Biochemist: The target is MerP from Bacteroidota, possibly just one domain of it, and the binder is an antibody Fv.

Target: MVFICTALFFLPANVYGQKKKNEDTIKIKTSAICGMCKTRIEKAMAFEKGVKDVSLDDKTKVLTLVYKPSKTNPETLRNAVTKIGYDADDKPADPVAYDKLPPCCKKGNEAH

Starting design: VH: EVQLVESGGGLIQPGGSLRLSCVVSGFTVSDHYMSWIRQAPGKGLEWVSVIFPSGTTHYADSVKGRFTISRDSSQNTLYLQMNSLRAEDTAVYYCARGLAELDAWGQGTLVTVSS VL: DIQMTQSPSPLSASVGDRVTITCQASQDIDDRLNWYQQKPGKAPKLLIHDADYLQAGVPSRFSGSGSGTDFTFTISSLQPEDIATYYCQQVATEQQTFGGGTKVEIK

Co-folded model of the target and the binder:
């Protein structure tokens, strides 16, 4: 019996699932263009302070991050993406990091 | 209850190949980061590999190109394919749940690489 | 690669003693450090993550502190069941590394 019909709702009733930790989610549109970009971004962001989960959508190029707000924040996370060499929403990639990307990961090149 | 059980260890000659398995229960293998950690006899711990829920894989430099991490969700099993084995790969191999915070571990399986 | 240096190793102490283990990173890792306990013949167990956060179910006699390059793990009152080797782990880089371990024995 999950959604109680007769009892006062378990207030807790964590009716919406198991939000047990202080975690939040952000979606960042990236300039990723190839499968190598997905791997690069996921590997780098997985080790970013406060990040608990990473997933880059292959079609939309949107990066979903689950993170601890006590350890980091959206602006810091966007900046971290730019320091890998990718645009993060309307923040442009760091030019030095962008220049270090493989050619197939740079704007204007077709993916292989 | 969360359990991880490794198997497939044994004695192998240098240059040989071996596949380790880790059967998990109490959670779905593909919903979590899953890692391999090894421990040479009498030595400390060494991270080997991780597979992300997304399927992205990552390897220690010492094994990159020789080892392949994979999983089979239908059998709820994690694998480590080890090729071109060397004496320095001799260790107990553990599977663990997590990327950085390795919060559940198996009992380990011994791999010995010797002539 | 980041090298992690643990000391002392080994360490002998009496039941009830305060035990302190240190871990030094070769470069700044902020608070990106975990502590594990490995009892003889057993797999490691995560005790502390992010330098000072105890895992659920870990006794309060265990604690961690530190940031940057210098980290401390403390057992406030050593118990017989605390005989184990303790490892630190840096998780600040893609090539994660463990310390060499500190074996704790009871006199």
């Amino acid at each position: 019996m999950v959604f109680i019909c007769t009892a006062l709702f378990f207030l807790p009733a964590n009716v919406y699932g198991q939000k047990k930790k202080n975690e939040d989610t952000i979606k960042i549109k990236t300039s990723a263009i190839c499968g190598m970009c997905k791997t690069r971004i996921e590997k780098a962001m997985a080790f970013e302070k406060g990040v608990k989960d990473v997933s880059l959508d292959d079609k939309t190029k949107v990066l979903t991050l689950v993170y601890k707000p006590s350890k980091t924040n959206p602006e810091t996370l966007r900046n971290a993406v730019t320091k890998i060499g990718y645009d993060a929403d309307d923040k442009p990639a760091d030019p030095v990091a962008y220049d270090k990307l493989p050619p197939c990961c740079k704007k204007g090149n077709e993916a292989h | 209850e969360v359990q991880l059980v490794e198997s497939g260890g044994g004695l192998i000659q240098p240059g040989g190949s071996l596949r380790l398995s880790c059967v998990v229960s109490g959670f779905t293998v593909s919903d979590h980061y899953m890692s391999w950690i090894r421990q040479a006899p009498g030595k400390g711990l060494e991270w080997v590999s991780v597979i992300f829920p997304s399927g992205t894989t990552h390897y220690a430099d010492s094994v990159k190109g020789r080892f392949t991490i994979s999983r089979d969700s239908s059998q709820n099993t994690l694998y480590l394919q080890m090729n071109s084995l060397r004496a320095e790969d001799t260790a107990v191999y553990y599977c663990a749940r997590g990327l950085a915070e390795l919060d559940a571990w198996g009992q380990g399986t011994l791999v010995t690489v010797s002539s | 690669d980041i090298q992690m240096t643990q000391s002392p190793s080994p360490l002998s102490a009496s039941v009830g003693d305060r035990v302190t283990i240190t871990c030094q990173a070769s470069q700044d890792i902020d608070d990106r450090l975990n502590w594990y306990q490995q009892k003889p013949g057993k797999a490691p167990k995560l005790l502390i993550h992010d330098a000072d956060y105890l895992q659920a179910g870990v006794p309060s006699r265990f604690s961690g502190s530190g940031s940057g390059t210098d980290f401390t793990f403390t057992i406030s009152s050593l118990q017989p069941e605390d005989i184990a080797t303790y490892y630190c782990q840096q998780v600040a880089t893609e090539q994660q590394t463990f310390g060499g371990g500190t074996k704790v024995e009871i006199k």

What is the site like?

Structural biologist: It is lysine-rich, spanning a helix with E42, K43, A46 and F47, a loop with K49, a strand with K52, D53 and V54, and nearby K68 and K71. Numbering is sequential along each chain, and residues without VH or VL belong to the target. Every structure and binding effect here is computed, not measured.

Biochemist: The first trial combines VH F52→L, VL R32→Y and VL D50→G. VH F52 rests against E42, K43, A46 and V54, VL R32 hydrogen-bonds to F47's backbone, and VL D50 salt-bridges K68. Gain or loss?

Structural biologist: A large predicted loss. No reliable pose emerges, perhaps because ring packing and polar anchors disappear together.

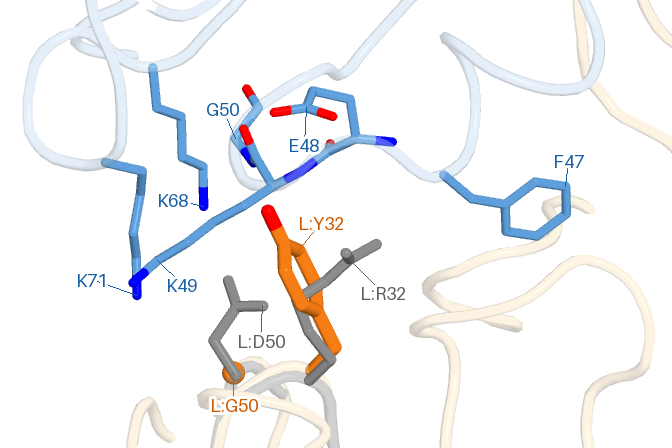
VL R32→Y and D50→G overlaid on the earlier pose near F47, K49 and K68, with old side chains gray, new ones orange and target residues blue. The close-ups each come from a single predicted structure, whose polar contacts are dashed; the discussion ignores those that don't recur across predictions.

Biochemist: Take VL R32→K, H49→K and D50→N, where VL H49 only grazes K68. Does affinity rise or fall against the starting design?

Structural biologist: Predicted affinity falls sharply, with no trustworthy pose. Added positive charge plausibly suits these lysines poorly.

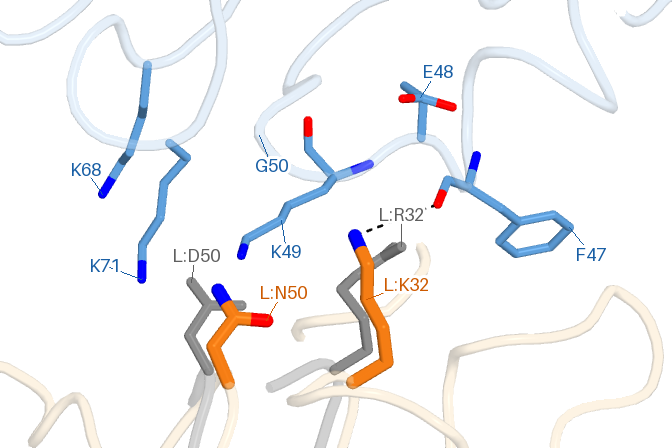
VL R32→K and D50→N near F47, K49, K68 and K71.

Biochemist: Are VH F52→Q, VL D31→Q and VL V91→M harmful or helpful? VL D31 salt-bridges K71, and VL V91 brushes F47.

Structural biologist: Very harmful, as modelled. VH Q52 hardly reaches the ring's former partners, VL Q31 only hydrogen-bonds to K71, and VL M91 still just brushes F47. Lost packing and charge may both matter.

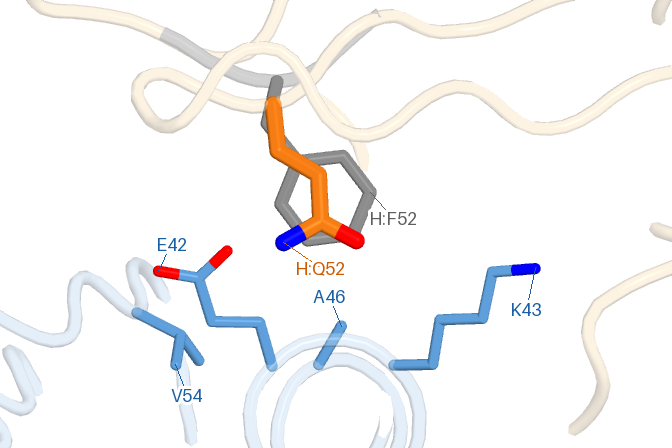
VH F52→Q beside E42, K43, A46 and V54.

Biochemist: Should VL D31→S, D50→K and E94→F increase affinity? VL E94 lies against K43 and F47.

Structural biologist: No, a large decrease is expected. The pose shifts, and although VL F94 keeps both partners, VL S31 loses K71. VL K50 sits near K49 and K71, probably repelling them.

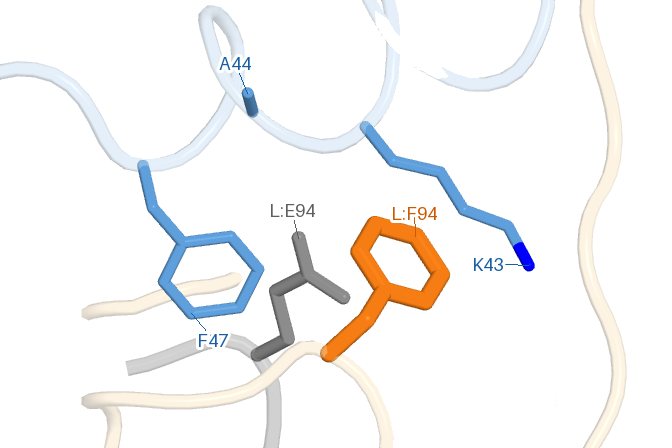
VL E94→F beside K43 and F47.

Biochemist: What about VH F52→P with VL D30→Q? VL D30 salt-bridges K49.

Structural biologist: A heavy predicted loss, without a dependable pose. Proline presumably cannot replace the aromatic surface, nor glutamine the charge.

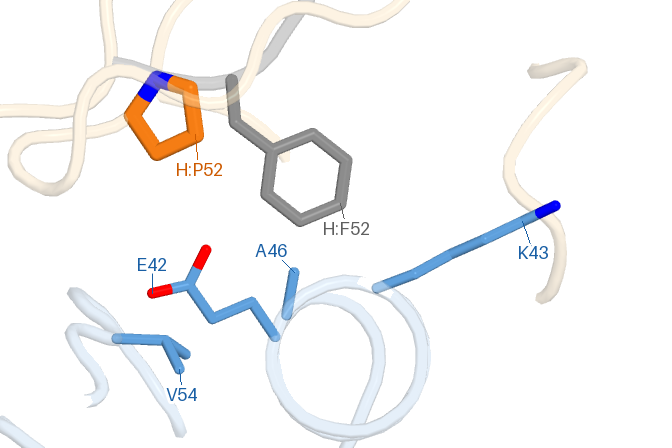
VH F52→P near E42, K43, A46 and V54.

Biochemist: VH F52→Y adds a hydroxyl to that ring, while VL D50→N neutralizes K68's partner. Is affinity gained or lost?

Structural biologist: Much is lost in the prediction, and the pose is uncertain. The missing charge is a suspect, but neither mutation is isolated.

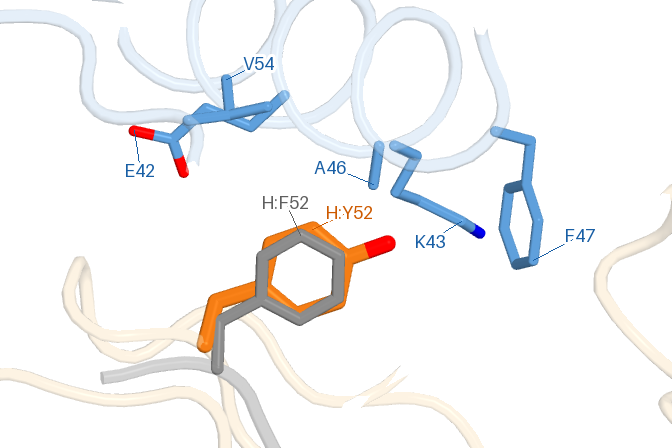
VH F52→Y near E42, K43, A46 and V54.

Biochemist: Is VL E94→Y alone, beside K43 and F47, harmful or helpful?

Structural biologist: Strongly harmful, by prediction. Tyrosine keeps F47 but leaves K43, and VH Y33 loses its hydrogen bond to D53. An acid probably suits K43's neighborhood better than a bulky ring.

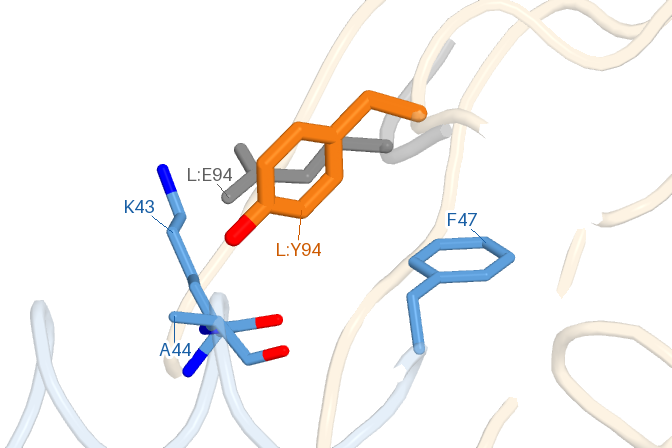
VL E94→Y beside K43 and F47.

Biochemist: VH P53 has no lasting target contact. Should VH P53→I increase affinity?

Structural biologist: Yes, an increase is expected, and this becomes the best design so far. Isoleucine only skims D53, so contacts do not explain it; replacing proline may relax the CDR-H2 loop.

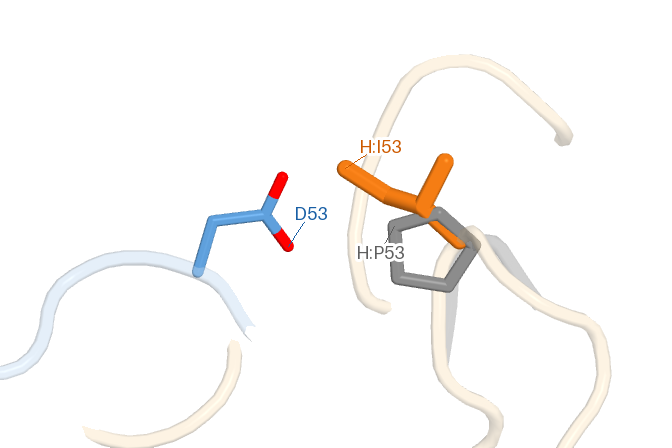
VH P53→I near the target's D53.

Biochemist: On that design, are VH L99→N and VL D50→H a gain or a loss? VH L99 covers A46 and F47, and VL D50 pairs with K68.

Structural biologist: A large computed loss, with no credible pose. Giving up both hydrophobic cover and a salt bridge likely costs too much.

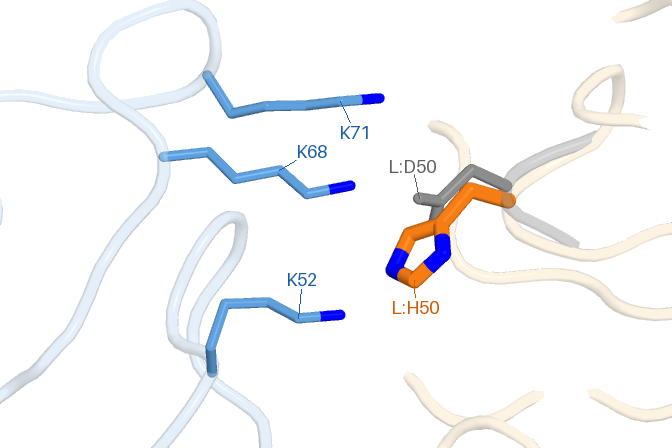
VL D50→H overlaid on the earlier pose near K52, K68 and K71.

Biochemist: How do VH Y33→N, VH T56→G and VL Y53→D compare? VH Y33 hydrogen-bonds to D53 and V54's backbone, VH T56 to E42, and VL Y53 grazes K71.

Structural biologist: Predicted affinity drops steeply. VH N33 holds D53 but not V54, VH G56 loses the E42 bond, and VL D53 still only grazes K71. The shorter VH residues probably loosen the grip.

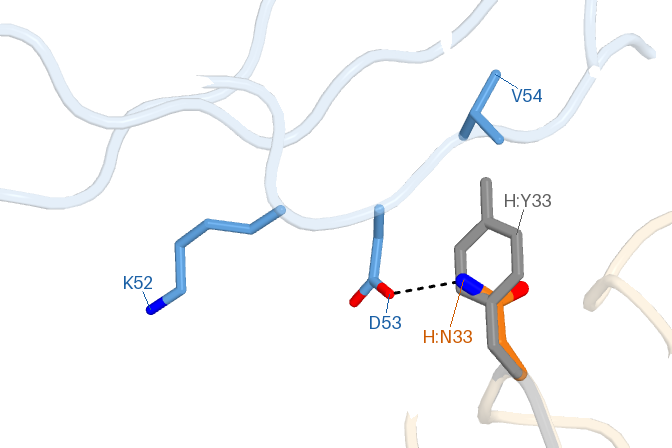
VH Y33→N beside K52, D53 and V54, with the old binder overlaid on the new pose.

Biochemist: Are VH Y33→F, VH A100→W and VL A92→G harmful or helpful? VH Y33 bonds to the strand, VH A100 has no stable contact, and VL A92 brushes F47.

Structural biologist: Helpful, as modelled, and all three carry forward. The pose shifts: VH F33 merely leans on V54, and VL G92 still brushes F47. VH W100 hydrogen-bonds to A46's backbone and nestles against A46, K52 and D53. Filling that space may drive the gain, though tryptophan is never tested alone.

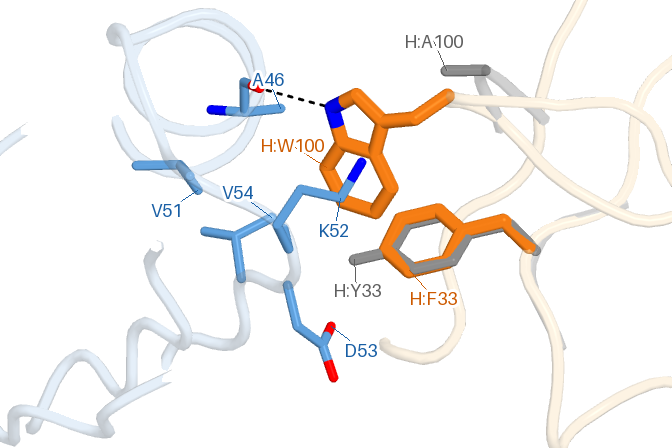
VH A100→W and Y33→F near A46, K52, D53 and V54, with the old binder overlaid on the new pose.

Biochemist: VL D31 now bridges K68 and K71, and VL E94 touches F47. Should VL D31→E with E94→Y increase affinity?

Structural biologist: No, a large decrease is expected. The pose moves, VL E31 loses both bridges and scarcely meets K49, and VL Y94 trades F47 for K43. Keeping an acid at VL 31 evidently does not rescue this pair.

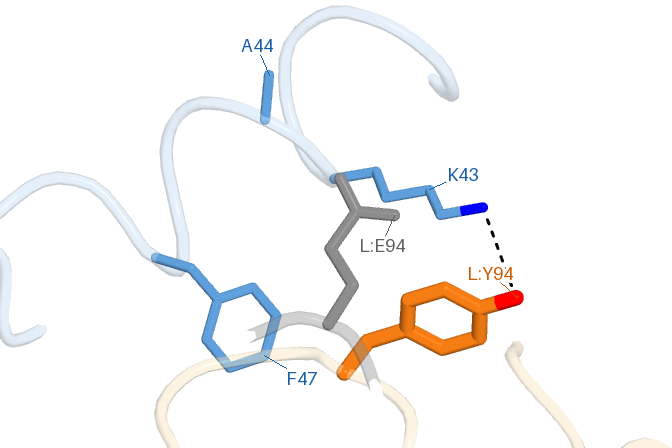
VL E94→Y near K43 and F47.

Biochemist: Consider VH F52→Y, VH H58→L and VL Y53→T. Both VH residues touch K43, and VL Y53 skims K19. Gain or loss?

Structural biologist: A predicted wash, so none is kept. VH Y52 holds E42, A46 and V54 but loses K43, VH L58 adds F47, and VL T53 meets K21. Tyrosine seems tolerable at VH 52 here, though opposing effects could cancel.

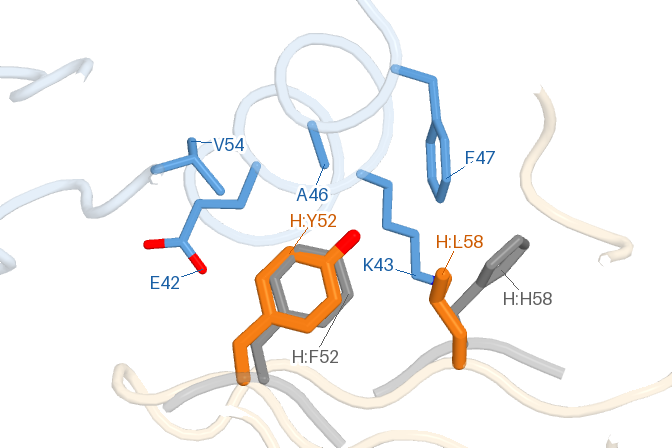
VH F52→Y and H58→L near E42, K43, A46, F47 and V54.

Biochemist: Do VL H49→Y, L54→I and Q96→S gain or lose affinity? VL H49 grazes Y16, VL Q96 grazes F47, and VL L54 has no steady partner.

Structural biologist: Neither; predicted affinity is about conserved, and the best design so far stands. No replacement makes lasting contact, suggesting these positions are peripheral.

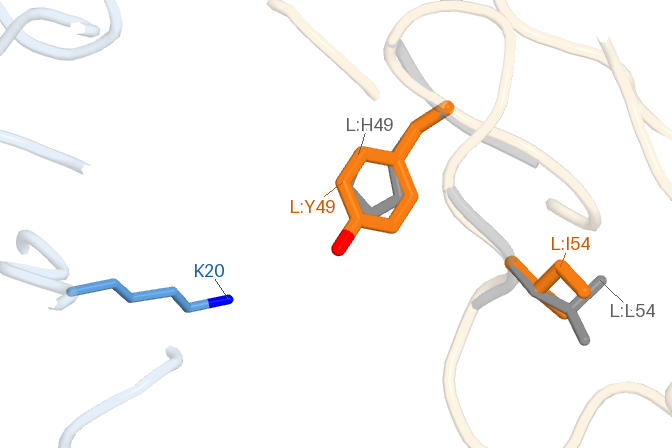
VL H49→Y and L54→I with K20, the old binder overlaid on the new pose.

Biochemist: Is VL D30→L harmful or helpful? The aspartate now bridges K49 and K71.

Structural biologist: Harmful, the prediction says. Leucine still lies against K49, but both bridges go, as does VL D31's to K68. Packing apparently cannot substitute for charge here.

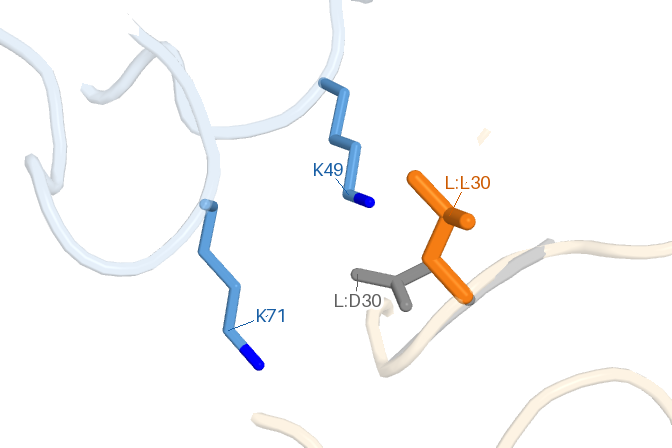
VL D30→L beside K49 and K71.

Biochemist: Should VH S54→E, VH T56→A and VL G92→K increase affinity? Both VH hydroxyls hydrogen-bond to E42, and VL G92 brushes F47.

Structural biologist: No, a large decrease is expected, with no convincing pose. Removing the hydroxyls and setting an acid beside E42 is a plausible cause, and the added lysine may contribute.

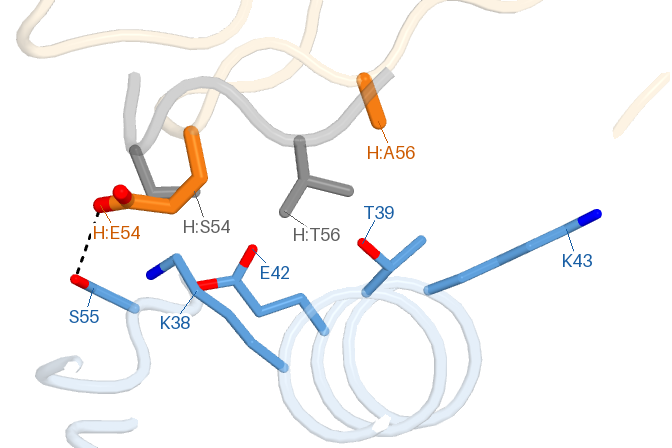
VH S54→E and T56→A near T39, E42 and K43.

Biochemist: And VH F33→Y with VH H58→L? These currently touch V54 and K43, respectively.

Structural biologist: A predicted gain, and both are kept. VH Y33 regains its hydrogen bonds to D53 and V54's backbone, VH L58 spans K43 and F47, and VL E94 salt-bridges K43. The restored hydroxyl and added hydrophobic contact could each help.

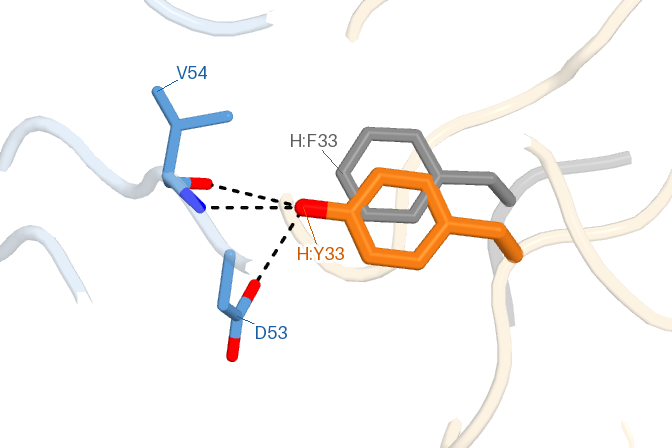
VH F33→Y beside D53 and V54.

Biochemist: Which design is best overall?

Structural biologist: That last one, with a confident modelled interface and far better predicted binding than the start. It carries VH P53→I, H58→L and A100→W, plus VL A92→G.

Final design: VH: EVQLVESGGGLIQPGGSLRLSCVVSGFTVSDHYMSWIRQAPGKGLEWVSVIFISGTTLYADSVKGRFTISRDSSQNTLYLQMNSLRAEDTAVYYCARGLWELDAWGQGTLVTVSS VL: DIQMTQSPSPLSASVGDRVTITCQASQDIDDRLNWYQQKPGKAPKLLIHDADYLQAGVPSRFSGSGSGTDFTFTISSLQPEDIATYYCQQVGTEQQTFGGGTKVEIK

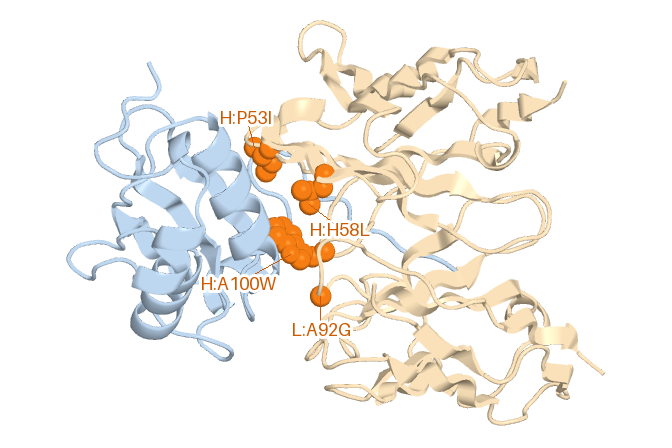
The final complex, target pale blue and binder pale orange, with side chains that differ from the start as orange spheres.

Biochemist: So what does this target want?

Structural biologist: The predictions favor acids facing its lysines: VL D30, D31 and D50 for K49, K52, K68 and K71, VL E94 for K43, and VH E101 for K19 and K52. VL R32 is a positive exception, bonding to the backbone of A46, E48 and V51.

Around A46, F47 and V54 they favor hydrophobic cover: an aromatic at VH 52, leucines at VH 58 and 99, and tryptophan at VH 100. VH Y33 supplies hydrogen bonds to the strand, small hydroxyls at VH 54 and 56 hold E42, and isoleucine beats proline at VH 53.

They argue against neutralizing or reversing the VL acids, putting an aromatic at VL 94, removing the ring at VH 52, or placing an acid beside E42, although much of that evidence comes from combined mutations.